The site on this WbuC-family cupin metalloprotein from Pseudomonadota posed a mixed chemical problem. Prolines, leucines and aromatic rings offered nonpolar surface, but they lay among arginines, glutamates and threonines, so a binder had to cover the former while satisfying the latter.

Target sequence: MRVIEASELAELSARAAQLPRRRLNLNLHGEPADPVQRMVIAFEPDTYIRAHRHPAQFETFILLQGRCSLLTFAEDGAVERRIELADDATRVVEIPAGTWHSLVSGAPGTQVVEVKPGPYQPTTEADFAAWAPPEGHAAAAACRDWIRGCRIGERFNFQG

Starting nanobody: QVQLQESGGGLVQAGGSLRLSCAASGRTSDIKTMGWFRQAPGKEREFVAAIILKAGITNYADSVKGRFTISRDNAKNTVYLQMNSLKPEDTAVYYCAALVGGYDPYEKDYWGQGTQVTVSS

Computed backbone of the complex, before any changes:
Amino acid sequence: MRVIEASELAELSARAAQLPRRRLNLNLHGEPADPVQRMVIAFEPDTYIRAHRHPAQFETFILLQGRCSLLTFAEDGAVERRIELADDATRVVEIPAGTWHSLVSGAPGTQVVEVKPGPYQPTTEADFAAWAPPEGHAAAAACRDWIRGCRIGERFNFQG
Amino acid sequence: QVQLQESGGGLVQAGGSLRLSCAASGRTSDIKTMGWFRQAPGKEREFVAAIILKAGITNYADSVKGRFTISRDNAKNTVYLQMNSLKPEDTAVYYCAALVGGYDPYEKDYWGQGTQVTVSS
């Protein structure tokens, strides 16, 4: 039995905020080969999560603390859904395999639990959205800010 | 804070071999994955190879499969890239990279300064 105390979750967010990517996972599964991947993801408002998909894996997201937005996209990059996760609103969302999506944090110290099938499957280059800038690209911060404010039907204008 | 130091780059004739090393120092206990990327002049940085340090699970770009081998020495916090059957198109700056807390082969928290590999015809 593994118990995650409130102080360990607080430390997870503090460490995420000190990392260059401004995010950190606490894995509950012991190995990449585990048939169920489950983790706590800590991420910050300035974290950039490149829009991507998992061709063979669904993902369940459960808000643990803070607030964030989950966005889904059409193949051409148009926003299809925007789901706000917050304490007094939606707390749980599940996306099917193959769904283009991203998340953006709305509050410092935001944490979500992610559950997806294992074994671990690496994201390939084809499974990052071509319209979304890579991490570290000069346009990444602009894309993150667009994700925070975008509406259904809108597209990000990236020429990369 | 993590620092990555590459070594082993240089000039080699086509068909030759090189072995790159990357030593990690600093707060290394949280590093789960290390890998190699490369950037040729005028091109985007591209993935070469990655290894999940504890499990030893490897991933390779299609362009290097069968020619390159990534390995690790966890006691030394070091990963290696053995590059065999080198081609002129392998000419690039090779970067070591590390990911804290995850297995993603493509997105990394820390990057080295890079080491030049030049493959002559």

All structures and binding effects described here were computed, not measured. Residues are numbered sequentially along each chain, not by an antibody scheme. Each mutant was made from, and compared with, the working design, meaning the best nanobody up to that point.

## Mutant 1: D104→Q

Binder D104, in CDR3, only grazed target Y120 and F128. With glutamine there, predicted binding was far weaker, and the complex could not be modelled reliably. Such sparse contacts did not explain the loss, though the aspartate may have helped shape the loop.

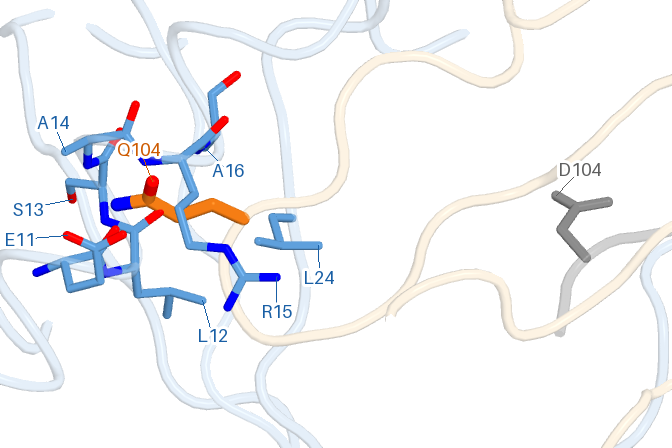
D104→Q laid onto the earlier pose near target R15 and L24, with the old side chain gray, the new one orange and target residues blue. The close-ups each come from a single predicted structure, whose polar contacts are dashed; a bond that most other predictions lack is treated as absent in the text.

## Mutant 2: K108→A

K108 of CDR3 lay at the fringe of target R21. Alanine gave higher predicted affinity and entered the working design. It too hardly met R21, but binder D104 gained hydrogen bonds to target T123, and binder E107 exchanged its salt bridge to R21 for a backbone hydrogen bond. Removing a positive charge beside an arginine plausibly outweighed the packing lost by binder L99 and P105.

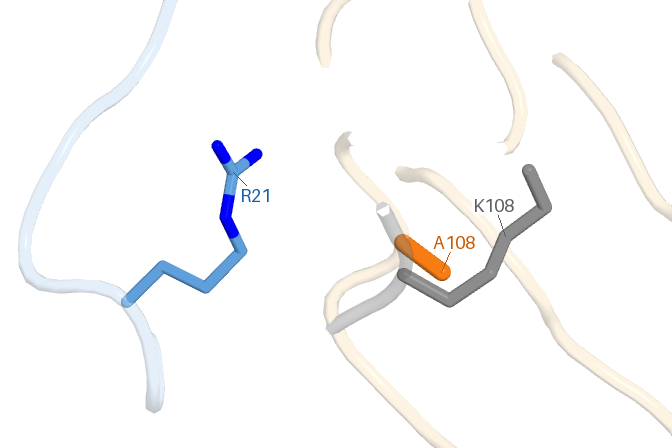
K108→A beside target R21.

## Mutant 3: V100→K + Y106→K

In CDR3, V100 rested against target L19 and L24, while Y106 covered target T123, T124, E125 and F128 and hydrogen-bonded to E125. Predicted affinity was much lower for the double mutant, which had no dependable pose. Charges probably suited these partly nonpolar patches poorly, but neither lysine could be blamed alone.

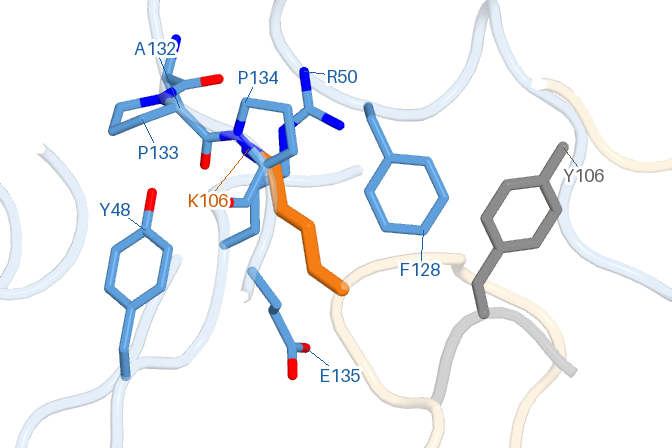
Y106→K laid onto the earlier pose, with target R50, F128 and E135.

## Mutant 4: Y103→R + D104→S

Binder Y103 contacted target H29, P32 and Y120, and its neighbor D104 hydrogen-bonded to target T123. Replacing both made predicted binding far weaker and left the binding mode uncertain. The likely cost was losing an aromatic ring, a hydrogen-bonding carboxylate, or both.

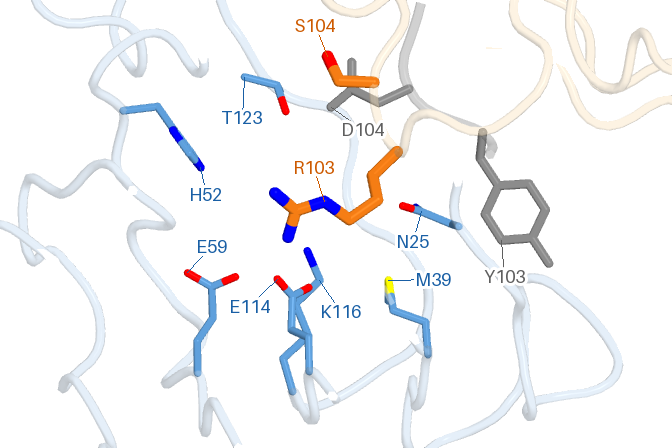
Y103→R + D104→S laid onto the earlier pose, with target residues including N25, H52 and T123.

## Mutant 5: V100→L

This substitution lengthened the binder side chain lying against target L19 and L24. Predicted affinity was lower. Leucine kept the L19 contact but lost L24, suggesting that the compact, β-branched valine fitted the patch better.

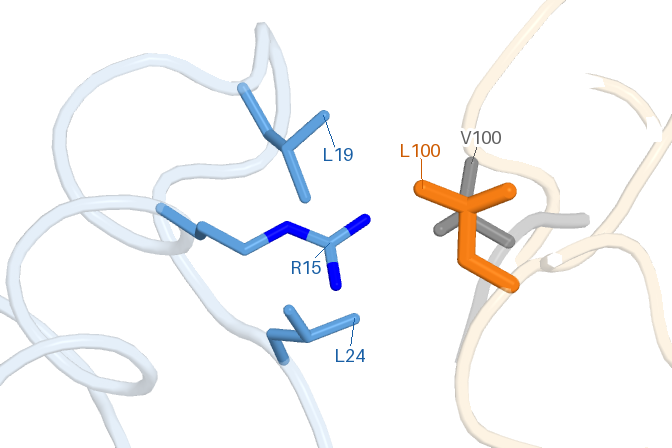
V100→L with target R15, L19 and L24.

## Mutant 6: K32→E

K32, in CDR1, made only marginal contact with target N27. Reversing its charge strengthened predicted binding, and the substitution was carried forward. Glutamate was equally peripheral; binder D109 gained contact with target P20, while some contacts with target T123 lapsed. These shifts offered no clear explanation, although a more negative binder may have suited the site's arginines.

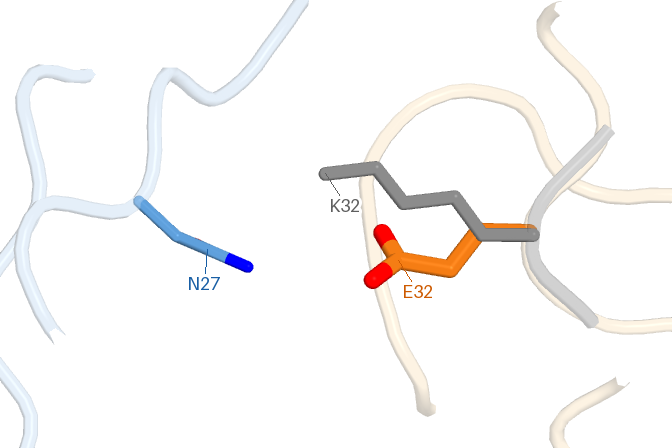
K32→E beside target N27.

## Mutant 7: V100→L + Y106→F

Binder V100 now touched target L19, and Y106 lay against target E125 and F128, hydrogen-bonding to the glutamate. The pair of substitutions weakened predicted binding. Both new residues kept that packing, but phenylalanine could not form the hydrogen bond. Because V100→L had already been unfavorable alone, the hydroxyl's value remained unresolved.

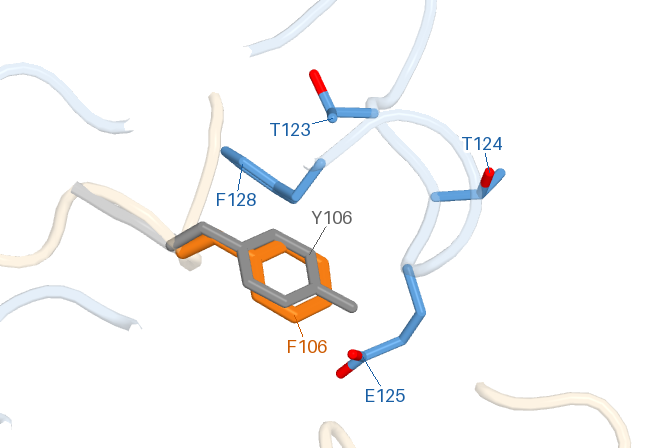
Y106→F with target T123, T124, E125 and F128.

## Mutant 8: Y103→I + Y110→N

In CDR3, Y103 hydrogen-bonded to target H29 and sat against P32 and Y120, while Y110 covered target P20. Without these tyrosines, predicted affinity fell sharply, and no trustworthy pose emerged. Aromatic rings stack well on prolines, so either loss could have mattered.

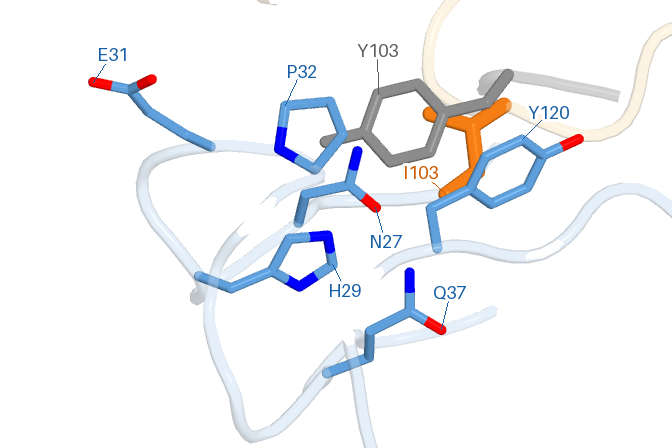
Y103→I with target residues including H29, P32 and Y120.

## Mutant 9: Y103→G

Here the binder side chain facing target H29, P32 and Y120 was removed on its own. Predicted binding was much weaker. Glycine merely brushed target N25, N27 and Y120, and CDR2 residues I52 and A55 also lost contacts. The tyrosine appeared to anchor this region, though glycine's flexibility may have added to the penalty.

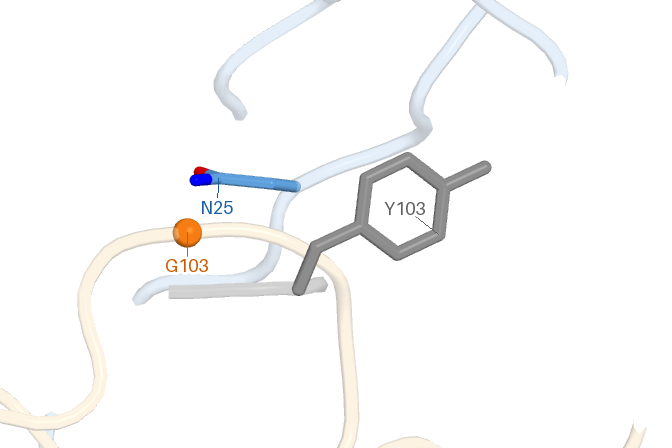
Y103→G near target N25, with the old binder laid onto the new pose.

## Mutant 10: D30→P

D30 of CDR1 formed a salt bridge with target R15. Proline left predicted affinity essentially unchanged and was not adopted. It made no lasting target contact, while binder E32 gained a hydrogen bond to target N27. The salt bridge was perhaps worth little, or its loss was offset.

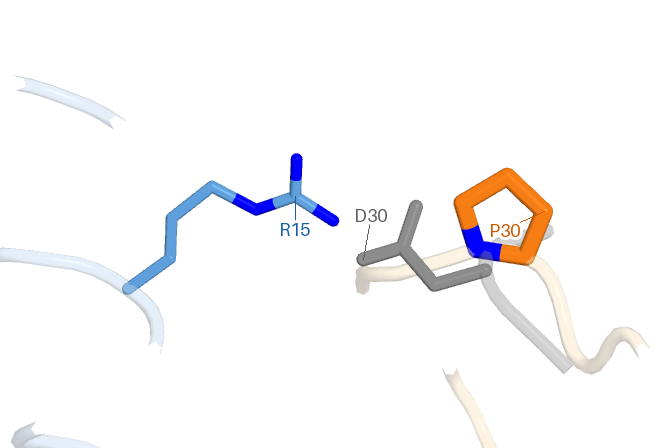
D30→P beside target R15.

## Mutant 11: L99→F

L99, early in CDR3, scarcely reached target R21. Phenylalanine lowered predicted affinity greatly, and the nanobody could no longer be placed with confidence. Direct contacts did not account for this; the larger ring may have crowded the base of the loop.

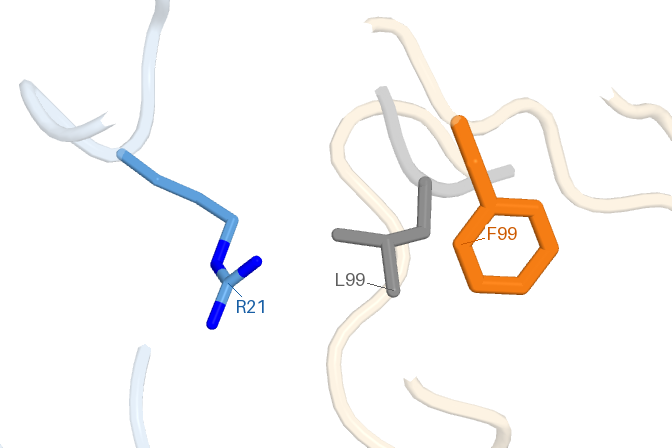
L99→F near target R21.

## Mutant 12: L99→S + A108→Y

Both binder residues made only glancing contact with target R21. Their joint replacement gave far weaker predicted binding. Serine had no stable target partner, the new tyrosine stayed peripheral, and binder Y106 lost its hydrogen bond to target E125, although binder E107 regained its salt bridge to R21. Polarity at 99 or bulk at 108 may have disturbed CDR3.

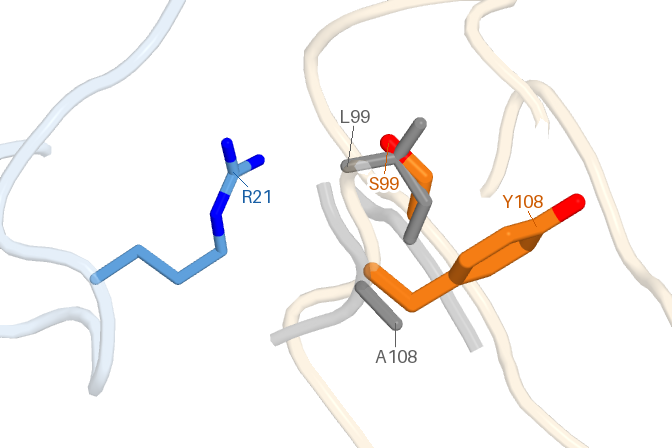
L99→S + A108→Y near target R21.

## Mutant 13: I57→F + L99→A

I57 of CDR2 leaned on target P32, while binder L99 still only skimmed target R21. Predicted binding became stronger, and this mutant became the working design. F57 lay against target Y120 and P122, whereas A99 made no persistent target contact. The new aromatic packing was a plausible cause, but neither substitution was tested alone.

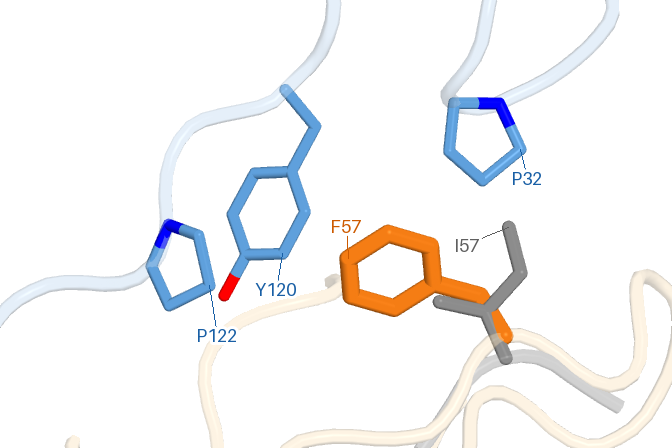
I57→F with target P32, Y120 and P122.

## Mutant 14: Y106→G

Binder Y106 lay across target T123 and F128 and hydrogen-bonded to E125. Predicted affinity was far lower with glycine. None of those interactions survived, and binder F57 and D104 lost their respective contacts with target P122 and T123. The ring probably steadied the surrounding interface as well.

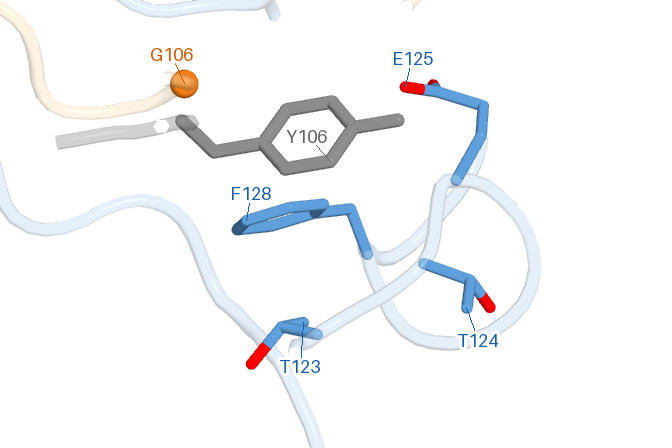
Y106→G with target T123, T124, E125 and F128.

## Mutant 15: Y106→Q

The same tyrosine, facing target T123, E125 and F128, was exchanged for a flexible polar residue. Predicted binding weakened, though less than with glycine. Glutamine retained only the F128 contact, and binder F57 again lost target P122. An amide apparently replaced only part of what the phenol ring supplied.

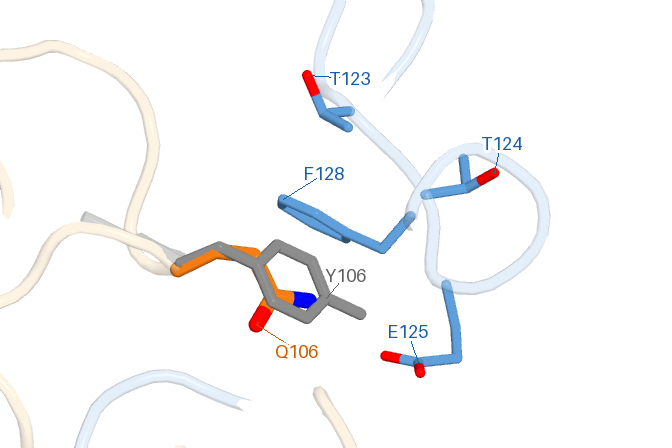
Y106→Q with target T123, T124, E125 and F128.

## The final design and the site's preferences

Mutant 13 was the best design, carrying K32→E + I57→F + L99→A + K108→A. Its interface was modelled confidently, and its predicted binding was far stronger than that of the starting nanobody.

Final sequence: QVQLQESGGGLVQAGGSLRLSCAASGRTSDIETMGWFRQAPGKEREFVAAIILKAGFTNYADSVKGRFTISRDNAKNTVYLQMNSLKPEDTAVYYCAAAVGGYDPYEADYWGQGTQVTVSS

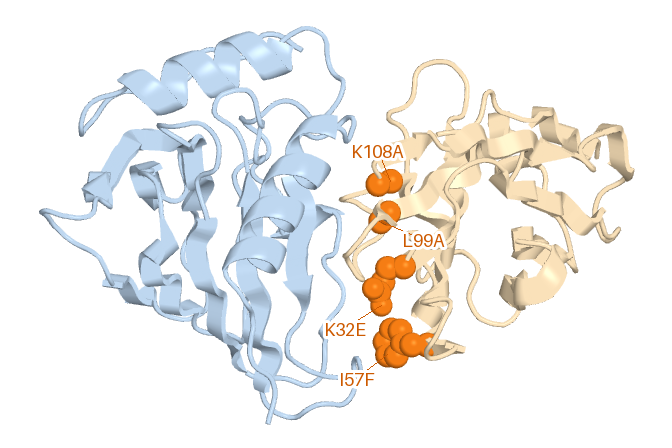
The final complex, with the target pale blue, the binder pale orange and side chains that differ from the start as orange spheres.

The predictions favored an interface carried by CDR3. They preferred tyrosine at binder position 103, against target H29, P32 and Y120, and at 106, against target T123, E125 and F128. Aspartate at 104 supplied hydrogen bonds to target T123, and a compact valine at 100 suited target L19 and L24.

Around this core, the predictions favored replacing the binder's peripheral lysines, with glutamate at 32 and alanine at 108, and pairing phenylalanine at 57 with alanine at 99. The salt bridge from binder D30 appeared dispensable. They disfavored removing either central tyrosine ring, substituting glutamine at 104, or enlarging the side chains at 99 and 100.